# Side-chain substitutions in a minibinder against a DUF86 protein

The target was a DUF86 domain-containing protein from *Skermanella*, possibly a single domain of it: MSPSDRLALGHIRDACGLIESFVGTLDATGFENDRRSISAVAYQMIIVGEATKRLSMVFRDQHGGINWRSIAGTLDVLVHDFQNLDVIILWRAATRHVPALGSAVAGMLEPVMPAAT

The starting binder had 93 residues: GIIKKAKRNGVTYPVRKKNGKYLVIADYIFKGEPKTLFLVLKEDENGEIKALQAFLESPSDPFPRVVREDEDEVKDVVKLSKKLVLEVIKEEQ

Structure prediction before any mutation:
Amino acid sequence: MSPSDRLALGHIRDACGLIESFVGTLDATGFENDRRSISAVAYQMIIVGEATKRLSMVFRDQHGGINWRSIAGTLDVLVHDFQNLDVIILWRAATRHVPALGSAVAGMLEPVMPAAT
Amino acid sequence: GIIKKAKRNGVTYPVRKKNGKYLVIADYIFKGEPKTLFLVLKEDENGEIKALQAFLESPSDPFPRVVREDEDEVKDVVKLSKKLVLEVIKEEQ
């Protein structure tokens, strides 16, 4: 893992953590009516997308179990077409998919505890 | 916005309207795999229903992905969803 790949992963993990914090205990209706939370989550989603694009092809090939292109492509819509985005899609991504991504990335950044090898 | 549920071929499709746009959430099976398609649809100046955005959730993807409306996984559901939205619009008039 290159230093720039590690930096990008750190940005993804941190942004995912912020998204989880900004969602907090809101339900879907509460989120839809909370413009500050919507804006804060959307901004962090853009950060996730931009950081995903900075991952090297070598890194992405080594971690092909994650569809990095799909993540980047979805988050590009947030940048270029936010006015057409239904907030429920943002809510579903933030509550269902972001925690899984953040957890996977955190696992990639943690030191591997040596098994008896 | 308000989610209105509509029924097509025995499947209930939640439809909600917000800011002149319609979100359709469709659950279906494609090649044995459950899918959830999210469509943002709008009526254009000619009365045609256009897809502004399409996102597909599937168990094999870690994140919803952007899809084109003509992809095999989605095209029939997109067509049905446009018909549903057109019916909803006509009922409102």
């Amino acid at each position: 893992m290159s230093p720039s790949d590690r930096l990008a992963l750190g940005h993804i993990r941190d942004a995912c953590g912020l998204i989880e914090s900004f969602v907090g205990t809101l339900d879907a209706t509460g989120f839809e009516n909370d413009r500050r939370s919507i804006s804060a989550v959307a901004y962090q989603m853009i950060i996730v997308g931009e950081a995903t694009k900075r991952l090297s092809m070598v890194f992405r090939d080594q971690h092909g179990g994650i569809n990095w292109r799909s993540i980047a492509g979805t988050l590009d819509v947030l940048v270029h077409d936010f006015q057409n985005l239904d907030v429920i899609i943002l809510w579903r991504a933030a509550t269902r998919h972001v925690p899984a991504l953040g957890s996977a990335v955190a696992g990639m950044l943690e030191p591997v505890m040596p098994a008896a090898t | 916005g308000i989610i209105k549920k509509a029924k097509r071929n025995g499947v209930t499709y939640p439809v909600r309207k917000k800011n002149g746009k319609y979100l359709v959430i469709a659950d279906y099976i494609f090649k044995g795999e459950p899918k959830t398609l999210f469509l943002v649809l709008k009526e254009d100046e000619n009365g045609e229903i256009k897809a502004l955005q399409a996102f597909l959730e599937s168990p094999s993807d870690p994140f919803p992905r952007v899809v084109r409306e003509d992809e095999d996984e989605v095209k029939d559901v997109v067509k049905l969803s446009k018909k549903l939205v057109l019916e909803v619009i006509k009922e409102e008039q």

The site was mostly helical. It offered nonpolar side chains, including Ile71, Leu75, Val77 and Ile89, alongside polar Thr74, Asn84 and His97 and charged Glu32, Asp81, Asp86 and Arg92. The binder met it with several strands and a loop.

All structures and binding effects described here are computed estimates, untested by experiment. Each trial altered the best design so far, called the parent sequence, and was compared with it.

## Trial 1: Pro64Leu

Pro64, in the binder's loop, lay against target His97 and hydrogen-bonded through its backbone to target Thr74. With leucine there, predicted binding was greatly improved, and the variant became the parent sequence. Leu64 kept both interactions, while neighboring Phe63 reached target Leu101. Removing proline's constraint may have let the loop settle better, although the contacts changed little for so large an effect.

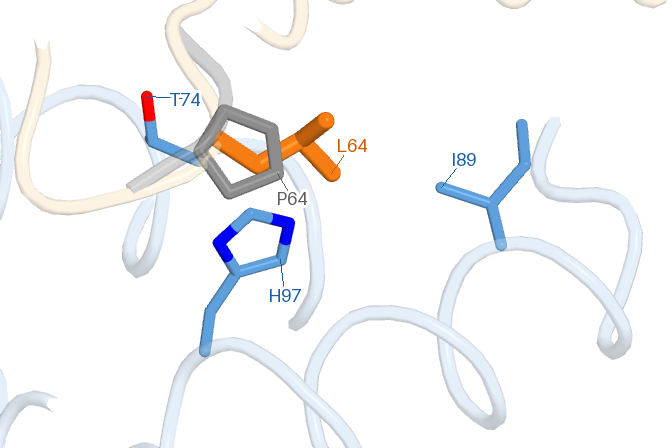
Pro64Leu beside target Thr74, Ile89 and His97, with the old side chain gray, the new one orange and target residues blue. These views use one predicted model apiece and draw its polar contacts as dashes; the text goes by what most predictions agree on, which may be fewer bonds.

## Trial 2: Arg16Asn and Val66Leu

On separate binder strands, Arg16 formed salt bridges with target Glu32 and Asp86, and Val66 contacted target Thr74. The double substitution scored below the parent sequence. Leu66 added contact with target Val77, but Asn16 had no stable partner. Losing the salt bridges was a plausible cause, though neither change was tested alone.

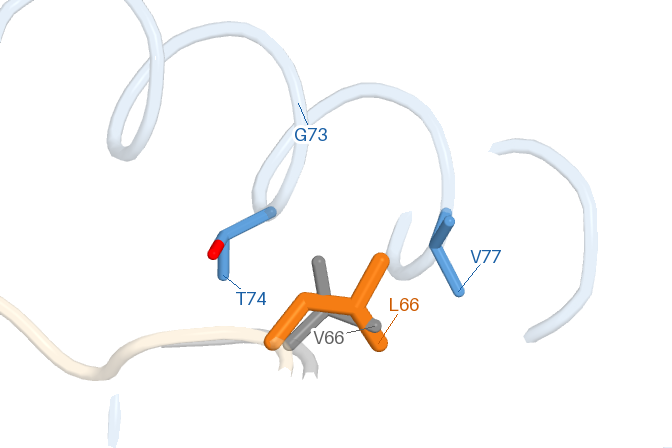
Val66Leu with target Gly73, Thr74 and Val77.

## Trial 3: Leu52Ile and Leu64Tyr

The binder's strand residue Leu52 touched target Asn84, while Leu64 contacted target Thr74 and His97. The calculation disfavored the pair. Tyr64 spread onto target Ile89, Arg92 and Ala93, but Ile52 disengaged and binder Gln53 lost its hydrogen bonds to target Asp81. The ring's added contacts may not have offset those losses.

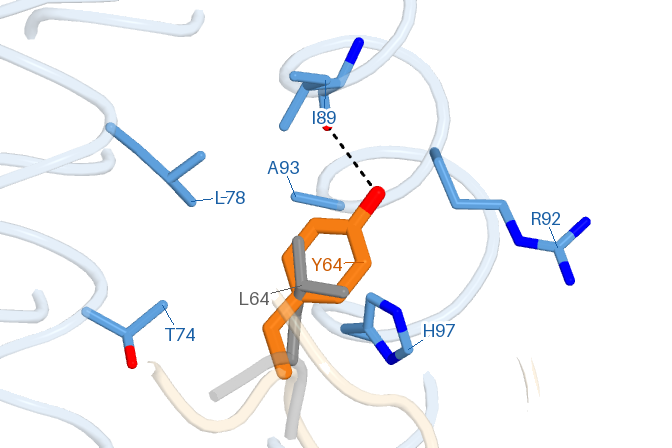
Leu64Tyr among target Thr74, Ile89, Arg92, Ala93 and His97.

## Trial 4: Phe55Met and Val66Phe

From a binder strand, Phe55 covered target Thr74, Val77, Leu78, Leu85 and Ile89; binder Val66 also met Thr74. Predicted binding was much weaker after both were replaced. Each new side chain touched only target Val77, and position 66 lost its backbone hydrogen bond to Thr74. A ring at 66 apparently could not replace the broad nonpolar coverage supplied from 55.

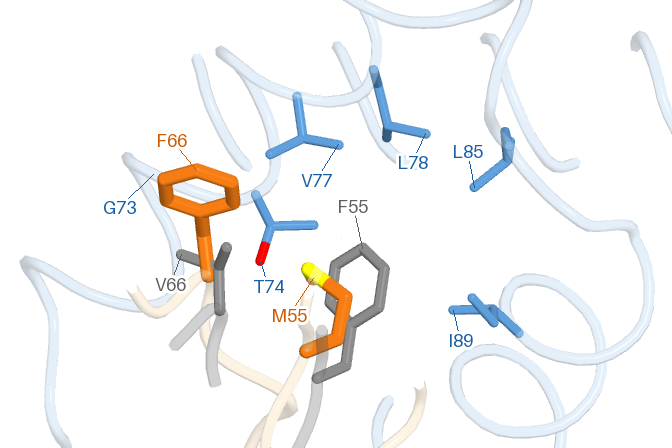
Phe55Met and Val66Phe with target Thr74, Val77, Leu78, Leu85 and Ile89.

## Trial 5: Phe38Leu

Phe38 projected from a binder strand onto target Ile89 and Arg92. Leucine left predicted binding essentially unchanged and was not carried forward. It reached the same partners, suggesting that this position did not require an aromatic ring.

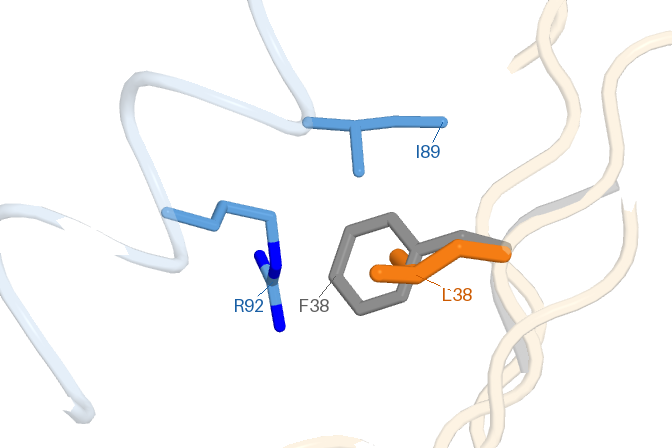
Phe38Leu beside target Ile89 and Arg92.

## Trial 6: Leu52His

Binder Leu52 rested against target Asn84. The histidine variant scored about level with the parent sequence, which was retained. His52 hydrogen-bonded to target Asp81 as binder Gln53 ceased to, perhaps an even exchange of polar interactions.

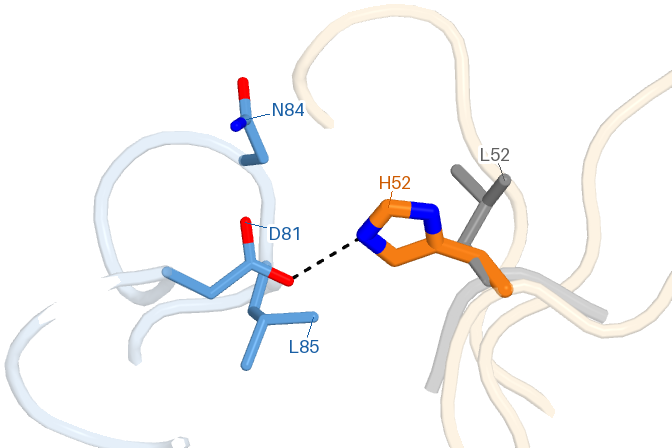
Leu52His near target Asp81, Asn84 and Leu85.

## Trial 7: Leu23Ala and Val40Leu

On the binder's strands, Leu23 contacted target Asp86, Ile88 and Ile89, whereas Val40 only grazed target Asn84, Asp86 and Ile89. Together, the substitutions were expected to hurt binding. Leu40 reached Asn84, but Ala23 made almost no contact, and binder Lys18 lost its salt bridge to target Glu32. Alanine was probably too short to cover the target's isoleucines.

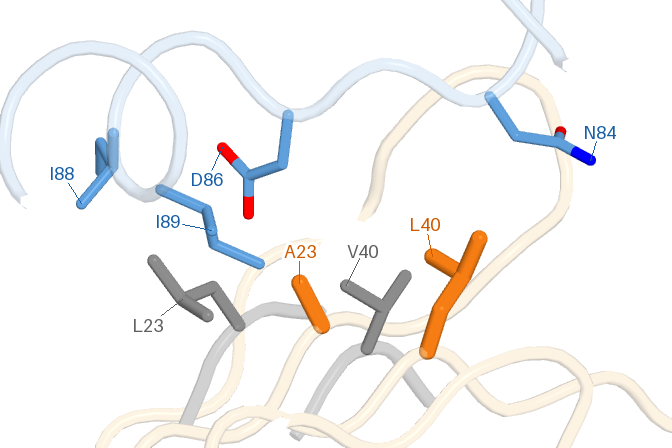
Leu23Ala and Val40Leu with target Asn84, Asp86, Ile88 and Ile89.

## Trial 8: Gly1Phe

Gly1, at the binder's amino terminus, had no persistent target contact. Phenylalanine made no appreciable difference to predicted binding and was not kept. Its ring likewise found no partner.

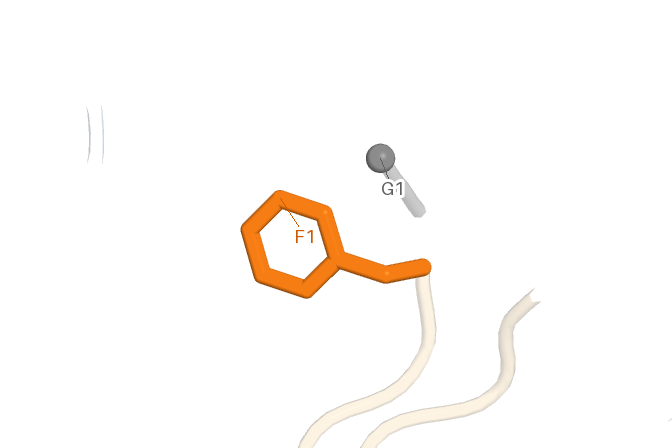
Gly1Phe, with the old binder overlaid on the new pose and no target residue close enough to draw.

## Trial 9: Phe63Leu

In the binder's loop, Phe63 sat among target Ile71, Thr74, Leu75, His97, Val98 and Leu101. Predicted binding was reduced by leucine. The smaller side chain no longer reached Val98 or Leu101, suggesting that this patch needed the ring's size as well as its hydrophobicity.

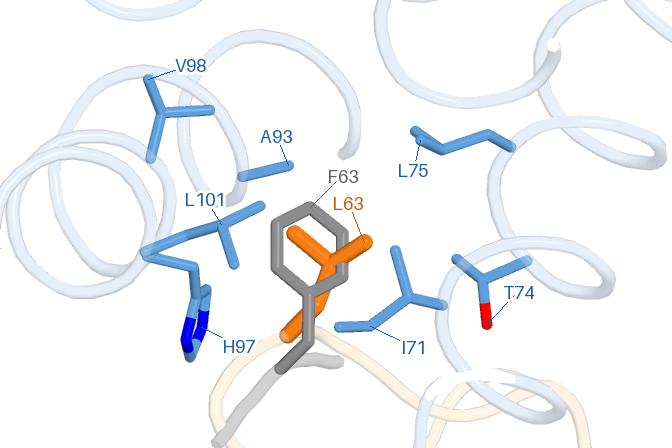
Phe63Leu among target Ile71, Leu75, His97, Val98 and Leu101.

## Trial 10: Gly1His

The binder's terminal glycine, which lacked a target partner, was replaced by histidine. The calculation favored neither version, so the parent sequence stood. Like phenylalanine, histidine seemed too distant from the target to matter.

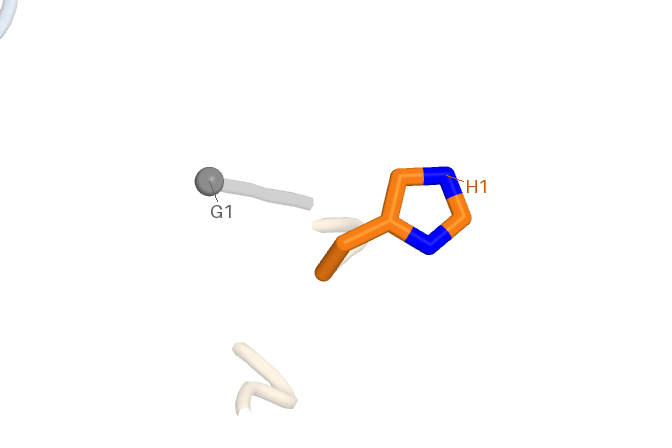
Gly1His, with the old binder superimposed on the new pose and no target residue within drawing range.

## Trial 11: Lys21Gln and Leu64His

Lys21, on a binder strand, touched target Asn84, and Leu64 met target Thr74 and His97. This variant scored far below the parent sequence. His64 gained a hydrogen bond to His97, but Gln21 only skimmed the surface, and binder Leu23, Phe38 and Leu52 each lost packing. Placing a polar ring near nonpolar target residues may have been costly, although the loss of lysine could also have contributed.

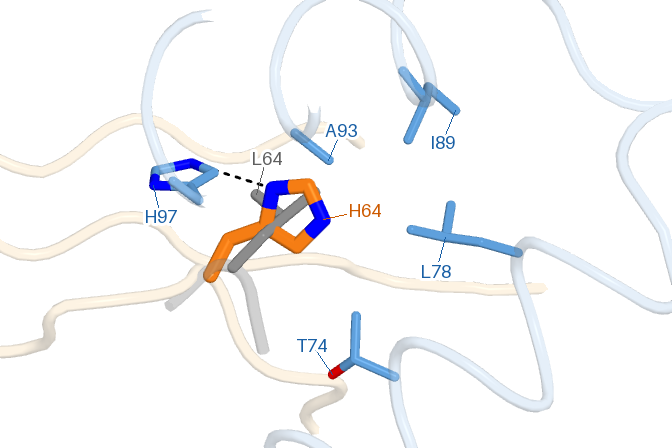
Leu64His with target Thr74, Leu78, Ile89, Ala93 and His97.

## Trial 12: Phe38Leu and Glu57Lys

Binder Phe38 contacted target Ile89 and Arg92. Glu57, on another strand, formed salt bridges with target Arg92 and Arg96 and a hydrogen bond with target His97. Changing both weakened predicted binding. Leu38 retained only Ile89, and Lys57 merely leaned on His97. Because Phe38Leu alone had been neutral, the likely cause was the charge reversal beside the target's arginines.

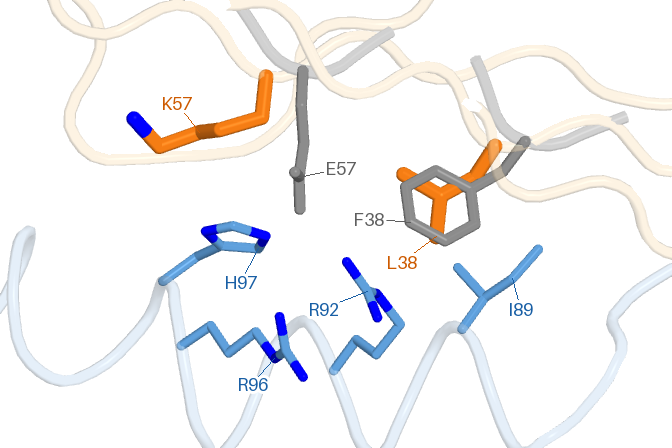
Glu57Lys and Phe38Leu beside target Ile89, Arg92, Arg96 and His97.

## Trial 13: Val40Ser

Binder Val40 made only glancing contact with target Asn84, Asp86 and Ile89. Predicted binding stayed about the same with serine, which was not adopted. Ser40 just brushed target Leu85, consistent with a peripheral position. Binder Leu52 also lost contact with Asn84 at no evident cost.

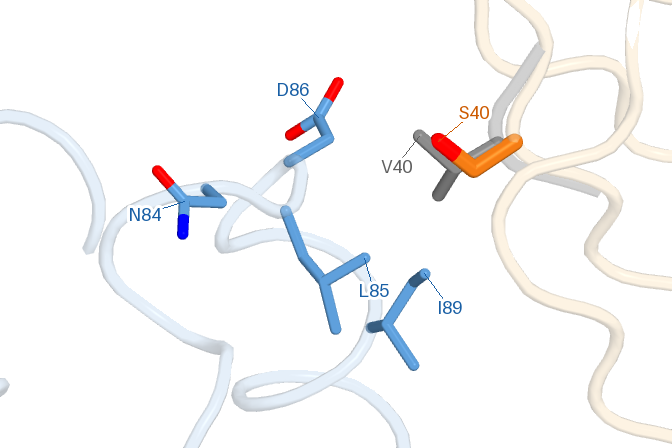
Val40Ser near target Asn84, Leu85, Asp86 and Ile89.

## Trial 14: Phe38Leu and Pro62Ile

Binder Phe38 lay on target Ile89 and Arg92, while the loop's Pro62 touched only target Ile66. The calculation favored this pair, and both substitutions entered the parent sequence. Leu38 kept the same partners, Ile62 extended to target Ala100 and Leu101, and binder Leu64 gained packing against target Thr74 and Ala93. Since Phe38Leu alone had been neutral, isoleucine's wider nonpolar reach probably supplied the gain.

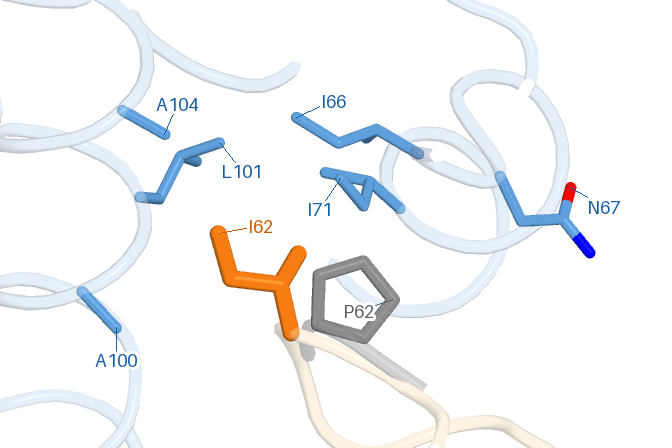
Pro62Ile with target Ile66, Ile71, Ala100, Leu101 and Ala104.

## Trial 15: Pro14Ser and Ala54Arg

Neither Pro14 nor Ala54, both on binder strands, contacted the target consistently. The double variant scored above the parent sequence and replaced it. Ser14 and Arg54 made no lasting target contacts either, so the interface did not explain the result. Removing proline might have regularized a strand, but the two contributions were not separated.

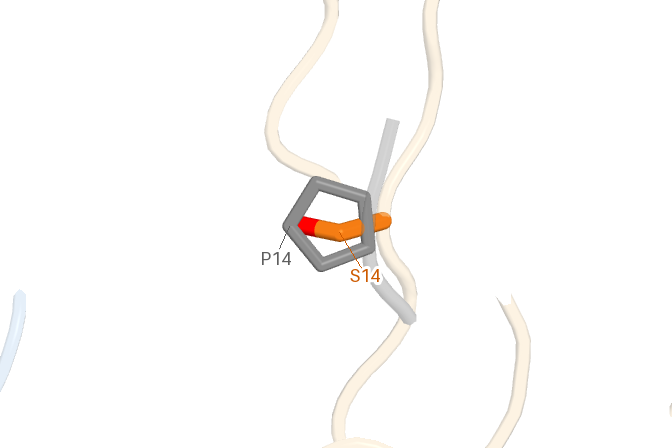
Pro14Ser, with no target residue near enough to be shown.

## Trial 16: Lys18Leu and Leu64Met

The binder's strand residue Lys18 formed a salt bridge with target Glu32, and Leu64 now touched target Thr74, Ala93 and His97. Predicted binding was reduced when both were changed. Met64 preserved those contacts and added target Ile89, whereas Leu18 could not pair with glutamate. The missing salt bridge was a plausible explanation, though methionine was never tested alone.

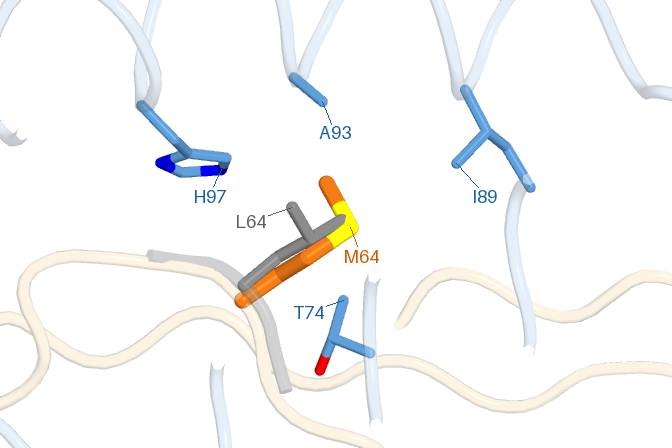
Leu64Met beside target Thr74, Ile89, Ala93 and His97.

## Trial 17: Val40Gln and Phe63His

Binder Val40 lay at the margin near target Asn84, while Phe63 covered the patch containing target Ile71, Leu75, Val98 and Leu101. The combination was disfavored by the calculation. Gln40 hydrogen-bonded to the backbone of Asn84, but His63 touched only target His97. A smaller, polar ring seemed poorly suited to this hydrophobic surface.

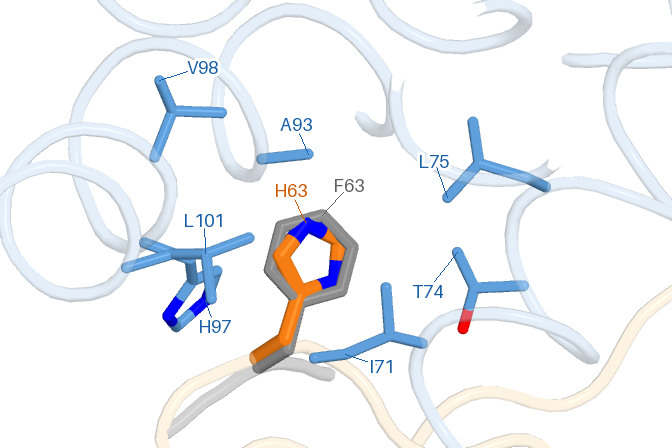
Phe63His among target Ile71, Leu75, His97, Val98 and Leu101.

## Trial 18: Phe55Gln and Leu64Tyr

Binder Phe55 contacted target Thr74, Val77, Leu78 and Ile89, and Leu64 met target Thr74, Ala93 and His97. These substitutions were expected to hurt binding and were discarded. Gln55 retained only Ile89. Tyr64 hydrogen-bonded to that residue's backbone, but binder positions 64 and 66 lost their backbone bonds to Thr74, and binder Arg16 lost its salt bridges. Removing one ring and adding another may have shifted how the binder sat.

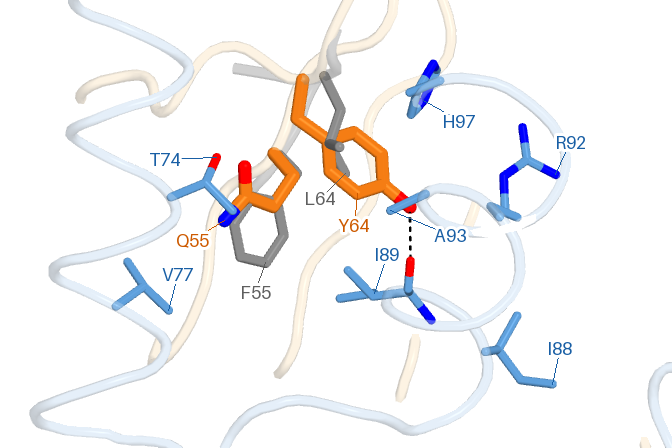
Leu64Tyr and Phe55Gln with target Thr74, Val77, Ile89, Ala93 and His97.

## The resulting design and the target's preferences

The best design carried Pro14Ser, Phe38Leu, Ala54Arg, Pro62Ile and Pro64Leu. Its predicted binding was much stronger than that of the starting binder, and its interface was modeled with confidence.

Final sequence: GIIKKAKRNGVTYSVRKKNGKYLVIADYIFKGEPKTLLLVLKEDENGEIKALQRFLESPSDIFLRVVREDEDEVKDVVKLSKKLVLEVIKEEQ

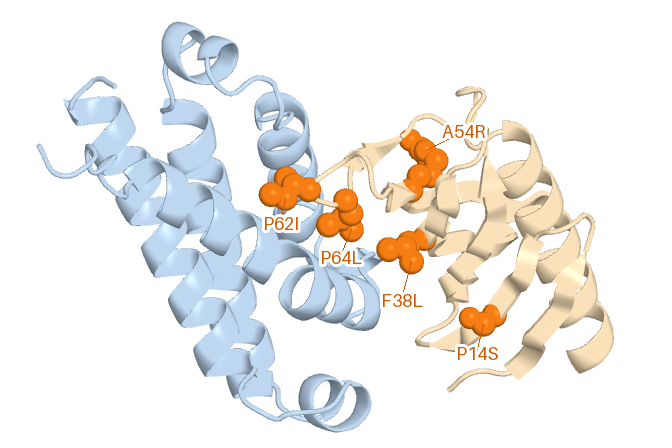
The final complex, with the target pale blue, the binder pale orange and side chains that differ from the start as orange spheres.

The predictions favored a hydrophobic binder loop: isoleucine at 62 reaching target Ala100 and Leu101, phenylalanine at 63 spanning target Ile71 to Leu101, and leucine at 64 against target Thr74, Ala93 and His97. Backbone hydrogen bonds from binder positions 64 and 66 to Thr74 accompanied this packing. Tyrosine, histidine and methionine at 64 appeared only in disfavored variants, always with a second substitution.

On the binder's strands, the favored designs kept an aromatic ring at 55 and a sizable nonpolar side chain at 23. They also matched charges, with binder Arg16 facing target Glu32 and Asp86, Lys18 facing Glu32, and Glu57 facing target Arg92. These preferences were inferred from paired substitutions. Binder positions 1, 38, 40 and 52 tolerated the single changes tried, while Ser14 and Arg54 were favored together without steady target contact.

The calculations argued against shrinking the main nonpolar side chains, making them polar, or removing or reversing paired charges. An added contact or hydrogen bond was not enough to improve predicted binding when those interactions were lost.